# A helical minibinder against a Crp/Fnr family regulator

A tryptophan on a loop is the landmark of this site on a Crp/Fnr family transcriptional regulator from Jatrophihabitans. The binder facing it has 81 residues in three helices. All structures and effects on binding described here are computed, not measured.

Target sequence: MPGEKSRLVSELADYATFADCSKSDITALVDAGGRFTLPAGWPLVQEGIPADACYVLTEGTALVFSQREQIAEIGAGDLVGETTLLGGGQRTATVTSSSRVAGLRVENDALKPVLDKHPKLAEAFRAVYDAHQR

Starting binder: DELEDLEEYLQRWKKVVKYVIKKGDRDLLEQTIDDLRALVRYAEREIEENEDDEEKVKFLERLKRTTEELIEKLEEALKKL

Co-folded model of the target and the binder:
């Protein structure tokens, strides 16, 4: 278990998404959540339904659908579920695994205080949110 | 480990079903039923592919049964619209 979280910290630290974050920032993020895995073909978040957690993918691929059309493919380093957290609404695309996926899952209630204490991490989440709105 | 992650995922579906029923939106109810039927088909395939693993089959049968119960709740809610 401790080695698993240390491995997640190392993986996340190498992603462009968290390039401006310190190891302390990323450790706080990982400590707030847990590792998850899902088989292929399973939705992580669903259009029209508020997400209660954010996911950072470390393995596998997922497809992004809006109004039943595939609009993107995502993988390791990508963040899912930030729209409900930062946008306050139900406007999310459906994100469904296209392979077995793994990574970090953090419930939004646990994530919010971490973002409050770690401005560089909050900036990283905001940047992803802004990019997805374009 | 993988079975524990699937258990957590099933609990998330229970929360989703409760939300969708409360919302009372026909399209969301129908979409959620379709998603859960896909989960039942997944469980059925995994049971067939893992017949030799009694512990995994027992878990997958419970997953299937629970998912079917959730579908029944959604179908009941849909009839009341």
């Amino acid at each position: 278990m401790p080695g698993e979280k240390s491995r997640l910290v190392s993986e996340l630290a190498d992603y462009a998404t968290f390039a401006d974050c310190s190891k302390s920032d990323i450790t706080a993020l990982v400590d707030a959540g847990g590792r998850f895995t899902l088989p292929a073909g399973w939705p992580l978040v669903q259009e029209g339904i508020p997400a209660d957690a954010c996911y950072v993918l470390t393995e596998g691929t997922a497809l992004v659908f809006s109004q039943r059309e595939q609009i993107a493919e995502i993988g390791a380093g990508d963040l899912v579920g930030e729209t409900t957290l930062l946008g306050g609404g139900q406007r999310t695309a459906t994100v469904t695994s296209s392979s077995r996926v793994a990574g970090l899952r953090v419930e939004n209630d646990a994530l919010k205080p971490v973002l409050d204490k770690h401005p560089k991490l909050a900036e990283a989440f905001r940047a992803v949110y802004d990019a997805h709105q374009r | 480990d993988e079975l524990e992650d699937l258990e957590e995922y099933l609990q998330r579906w229970k929360k989703v079903v409760k939300y969708v029923i409360k919302k009372g939106d026909r399209d969301l109810l129908e979409q959620t039923i379709d998603d859960l039927r896909a989960l039942v088909r997944y469980a059925e395939r995994e049971i067939e592919e893992n017949e030799d693993d009694e512990e995994k089959v027992k878990f997958l049968e419970r997953l299937k049964r629970t998912t079917e119960e959730l579908i029944e709740k959604l179908e009941e809610a849909l009839k009341k619209l």

The tryptophan is the target's W42, initially touched by binder L6 and Y9 from helix 1 and L39 and Y42 from helix 2. Mutations always refer to the binder. Each variant is built on the baseline, the best design so far, and compared with it.

## L28F

Binder L28, in helix 2, rests against the target's G48. L28F presumably makes the binder far inferior to the baseline. No reliable binding pose emerges. Glycine lets a neighbor approach the backbone closely, perhaps leaving no room for a ring.

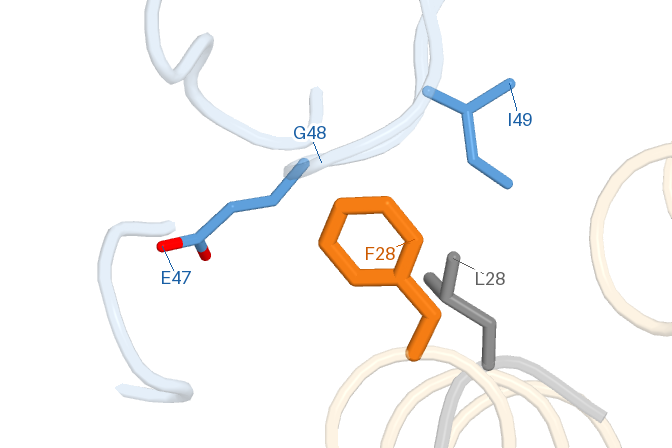
L28F near target E47, G48 and I49, with the old side chain gray, the new one orange and target residues blue. The close-ups each come from a single predicted structure, whose polar contacts are dashed; the discussion ignores those that don't recur across predictions.

## Q31Y/D35Q

In helix 2, binder Q31 grazes target R68, and binder D35 hydrogen-bonds to target Q46. With Q31Y/D35Q, predicted binding comes out much weaker. The complex is too uncertain to interpret, and neither mutation can be singled out.

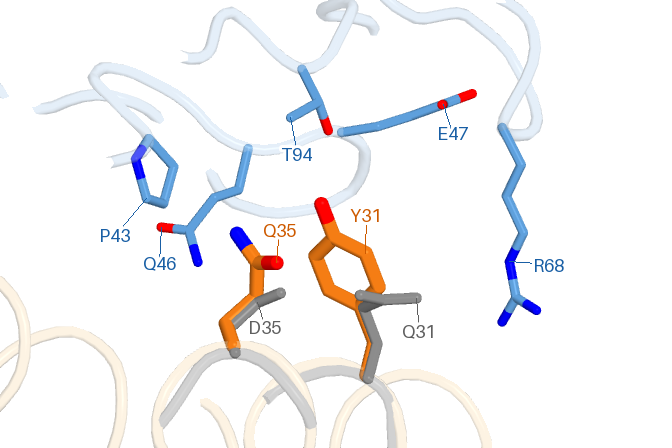
Q31Y/D35Q laid onto the earlier design's pose, with target P43, Q46, E47, R68 and T94.

## D25S/Y42E

Binder D25 sits in a loop without lasting target contact, while binder Y42 lies against target P39 and W42. Binding is expected to increase greatly, and D25S/Y42E becomes the baseline.

Binder S25 also stays clear of the target, and binder E42 touches target G41 and W42. Binder Y9 gains packing with target P43, binder R12 shifts toward target Y55 and R105, and binder D35 loses its hydrogen bond. Removing a bulky ring may let the helices settle better, though the two mutations are not separated.

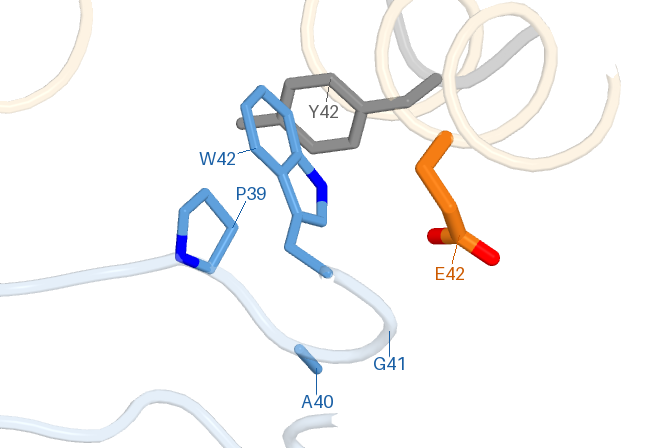
Y42E beside target P39, A40, G41 and W42.

## L28F/E46D

Binder L28 contacts target G48, and binder E46, in helix 2, leans on target P39. The predicted verdict is a severely impaired binder. There is no trustworthy pose. L28F already fared badly alone, so this says little about E46D.

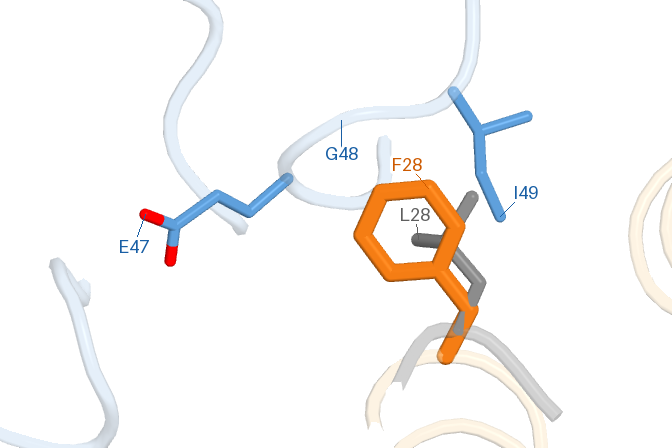
L28F with target E47, G48 and I49.

## L6Q

Binder L6 covers parts of target P39 and W42. The modelled effect of L6Q is a large reduction in binding. The glutamine makes no stable contact, binder E42 leaves target W42, and binder E46 leaves target P39. A polar amide probably covers these rings less well than leucine.

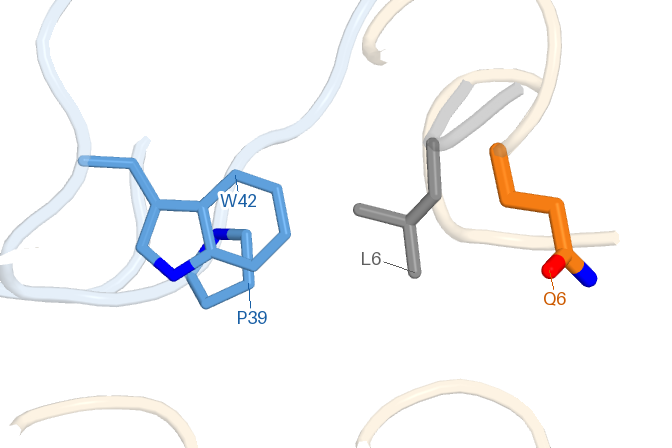
L6Q next to target P39 and W42.

## R12Q/L28A

Binder R12, in helix 1, hydrogen-bonds to target Y55 and lies against target R105 despite their like charges; binder L28 meets target G48. With R12Q/L28A, the binder is predicted to hold the target far less firmly. Its placement becomes uncertain. Any relief of repulsion may be outweighed by contacts lost at either position.

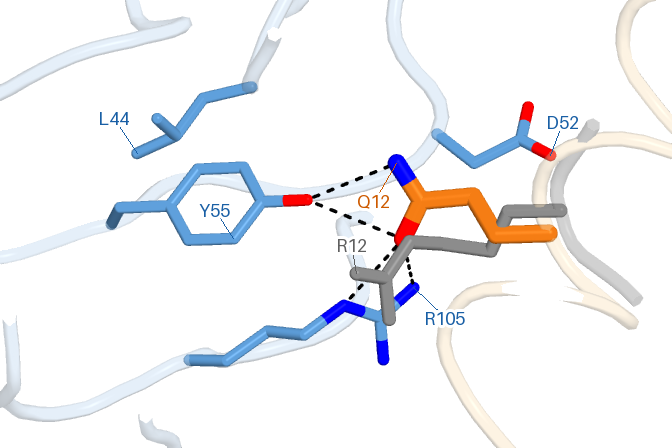
R12Q among target L44, D52, Y55 and R105.

## L39Q

Binder L39 presses against target W42. L39Q presumably leaves the binder well below the baseline. Glutamine still reaches the tryptophan, and binder D34 gains a salt bridge to target R68, but binder E42 and E46 lose their contacts with target W42 and P39, respectively. The indole likely prefers a hydrocarbon neighbor.

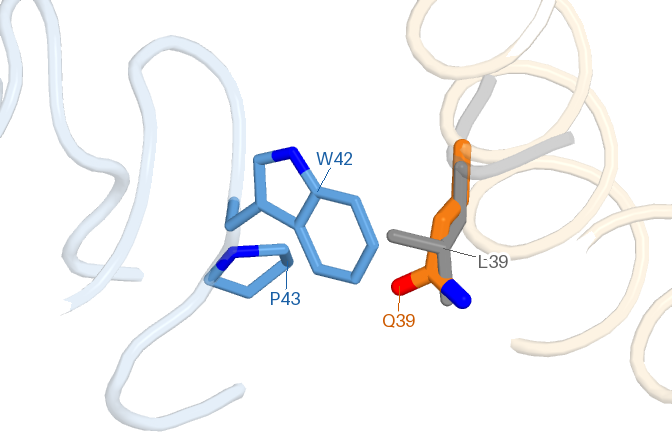
L39Q beside target W42 and P43.

## E2V/V20F

In helix 1, binder E2 only brushes target T37, while binder V20 sits against target I49. Computed binding comes out far weaker with E2V/V20F. No dependable pose remains. Crowding of the isoleucine by phenylalanine is plausible, but E2V could also contribute.

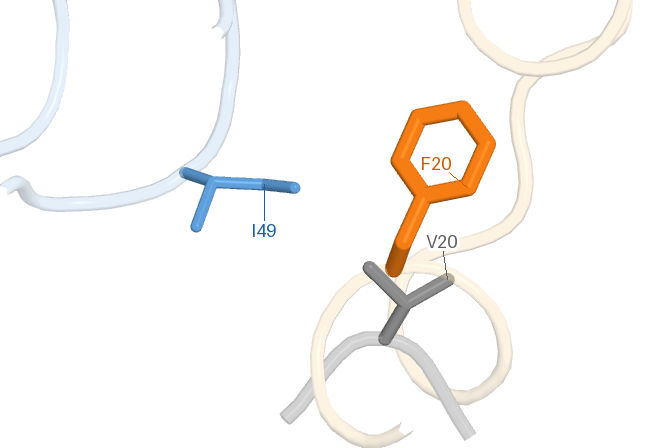
V20F facing target I49.

## L39K

This mutation again replaces the binder leucine lying against target W42. Binding is expected to fall sharply. The complex has no well-defined arrangement. Lysine can pair favorably with aromatic rings, but together with L39Q, this suggests a position too enclosed for a polar tip.

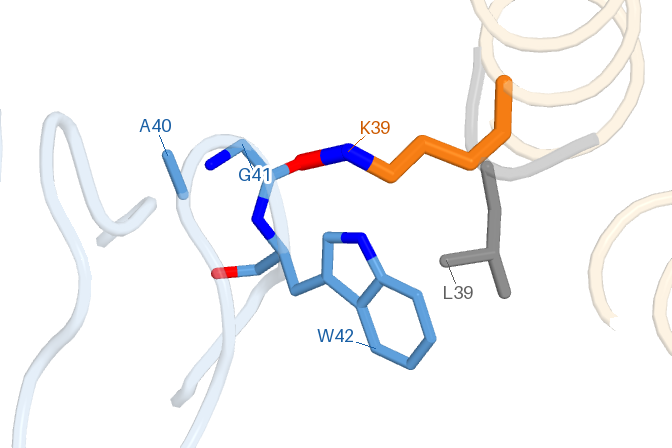
L39K near target A40, G41 and W42.

## W13N

Binder W13, in helix 1, spans target P43 and Q46. The prediction is a badly impaired binder. Asparagine keeps no consistent contact, and binder R12 abandons target Y55 and R105 to hydrogen-bond with target Q46 and nearby backbone. Those bonds apparently cannot replace a broad aromatic surface.

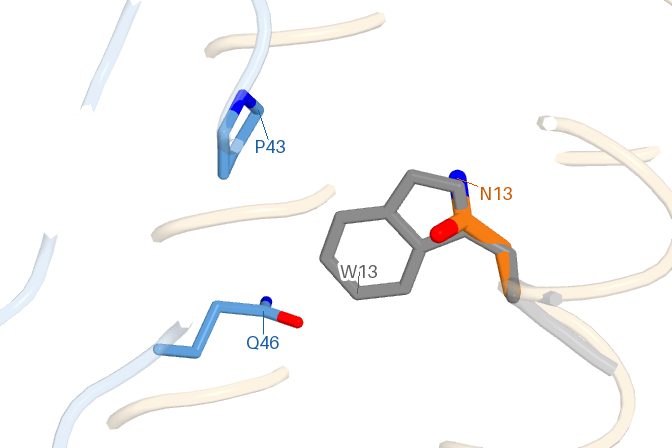
W13N with target P43 and Q46.

## A43R

Binder A43, in helix 2, lies just within reach of target W42. The computed effect of A43R is a steep reduction in binding. No credible pose is found, perhaps because a long, charged side chain cannot fit beside the tryptophan.

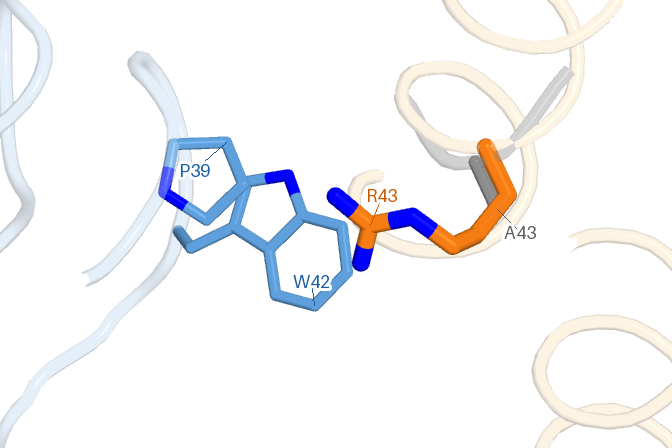
A43R laid onto the earlier design's pose, beside target P39 and W42.

## V16N

Binder V16, in helix 1, touches target I49. With V16N, the binder is predicted to grip more firmly, and the mutation joins the baseline.

Asparagine keeps that contact and adds a hydrogen bond to target Q46, so a compact amide may suit this mixed polar and nonpolar spot. Elsewhere, binder D34 forms a salt bridge with target R68, and binder R12 loses its bond to target Y55.

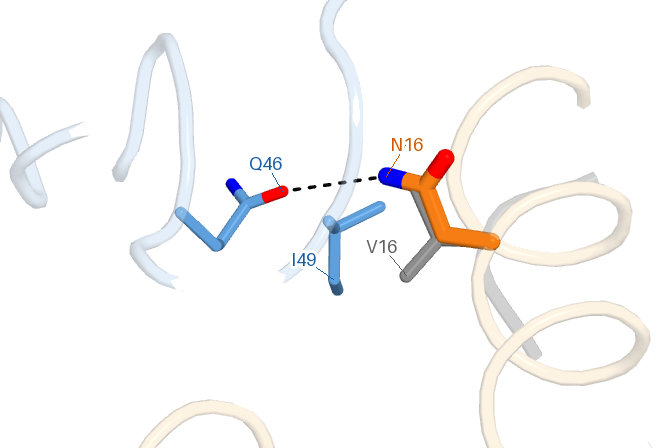
V16N near target Q46 and I49.

## W13M/Y19F

Binder W13 lies across target P43 and Q46, and binder Y19, further along helix 1, meets target I49 and P50. W13M/Y19F presumably makes the binder inferior to the baseline. Phenylalanine preserves the tyrosine's contacts, whereas methionine holds none steadily. Given W13N, losing the indole is the likelier cause, although Y19F is untested alone.

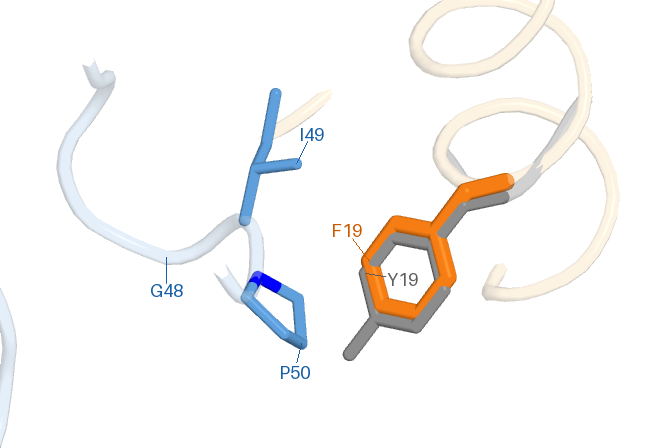
Y19F alongside target G48, I49 and P50.

## E46L

Binder E46 rests on target P39. With E46L, modelled binding comes out weaker. Leucine touches both target P39 and W42, so the contacts do not explain the decline.

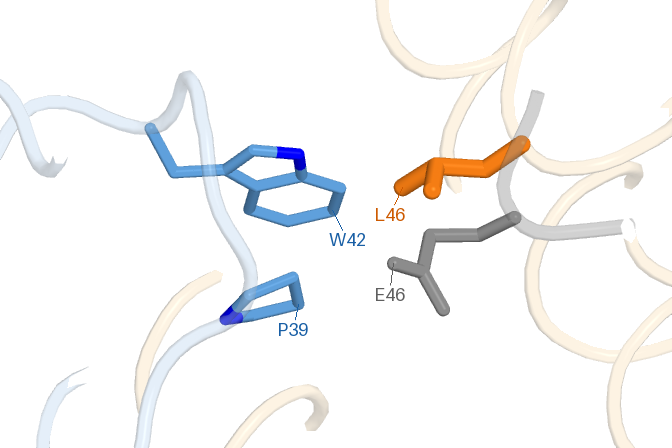
E46L by target P39 and W42.

## D35L

Binder D35 now makes only glancing contact with target Q46. Binding is expected to increase with D35L, which is carried into the baseline.

Leucine nestles against target P43, Q46 and T94, and binder T32 gains a hydrogen bond to that glutamine. The likely benefit comes from exchanging a poorly partnered charge for a side chain that fills the space.

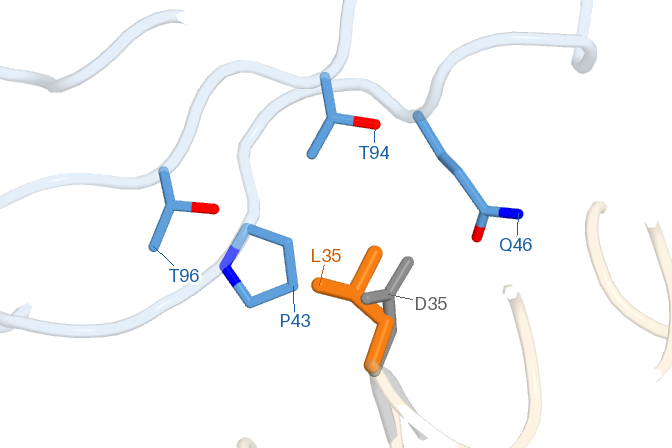
D35L among target P43, Q46, T94 and T96.

## L6Q/L39I

Binder L6 and L39 both contact target W42, and the former also reaches target P39. The computed verdict is a heavily impaired binder.

Both replacements keep those contacts, and the isoleucine adds target P43. Binder E2 gains a salt bridge to target R100, but binder E42 and E46 lose their hold on the tryptophan's loop. This resembles L6Q alone, leaving the role of L39I unclear.

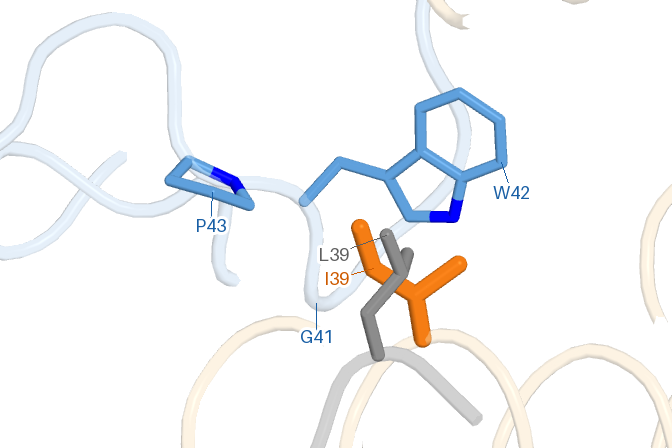
L39I near target G41, W42 and P43.

## L6Q/Q31D

Binder L6 lies against target P39 and W42, and binder Q31 now rests on target R68. The predicted effect of L6Q/Q31D is roughly neutral, and the baseline stays.

Binder Q6 touches only target W42, while binder D31 forms a salt bridge with target R68. Binder E2 pairs with target R100, and binder E46 trades target P39 for a hydrogen bond to target W42. These gains may offset the loss of leucine, but Q31D is not tested alone.

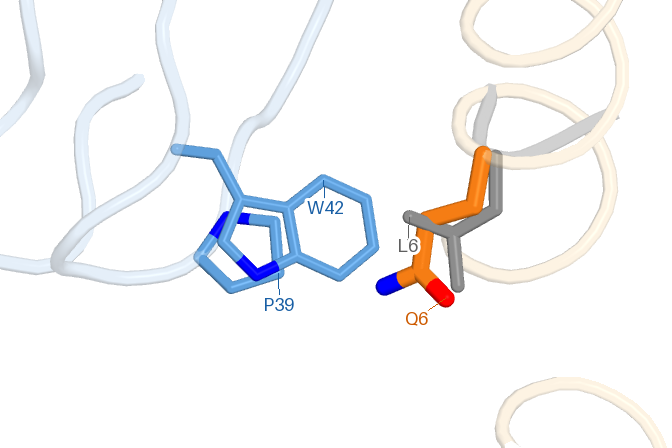
L6Q with target P39 and W42.

## N16F

In this baseline, binder N16 touches target I49 but no longer hydrogen-bonds to target Q46. With N16F, the binder is expected to hold on much less firmly. The ring reaches target I49 and D52, while binder D5 loses contact with target F36. Its bulk may displace helix 1.

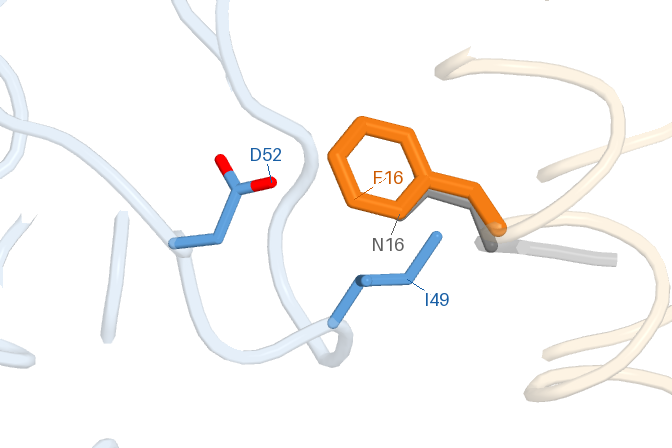
N16F beside target I49 and D52.

## The final design

The best design overall carries V16N/D25S/D35L/Y42E. It has a confidently modelled interface and is predicted to bind far better than the starting design.

Final binder: DELEDLEEYLQRWKKNVKYVIKKGSRDLLEQTIDLLRALVREAEREIEENEDDEEKVKFLERLKRTTEELIEKLEEALKKL

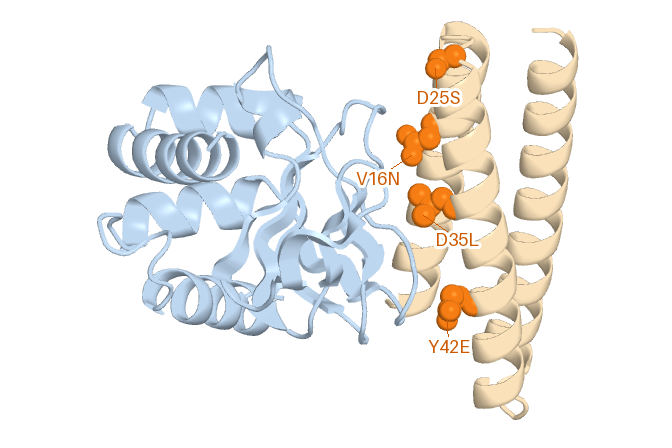
The final complex, with the target pale blue, the binder pale orange and side chains that differ from the start as orange spheres.

## What this target wants

The predictions favor nonpolar cover around target P39, W42 and P43. Binder L6, Y9, W13 and L39 supply much of it, with binder L35 extending it toward target Q46 and T94 and helix 3 contributing L60 and L63. Polar replacements at binder positions 13 and 39 are disfavored, and glutamine at 6 breaks even only alongside Q31D.

Around target G48 and I49, the predictions favor modest side chains: asparagine at binder position 16, with V20 and L28 retained. Phenylalanine is disfavored at 16 and 28, and possibly at 20, while binder Y19 provides a ring against target I49 and P50.

Polar contacts complete the modelled interface, pairing binder D5 with target T37, binder T32 with target Q46, and binder D27 with target R68. Beside the tryptophan, the favored binder has glutamates at 42 and 46 and alanine at 43; leucine at 46 and arginine at 43 are changes to avoid.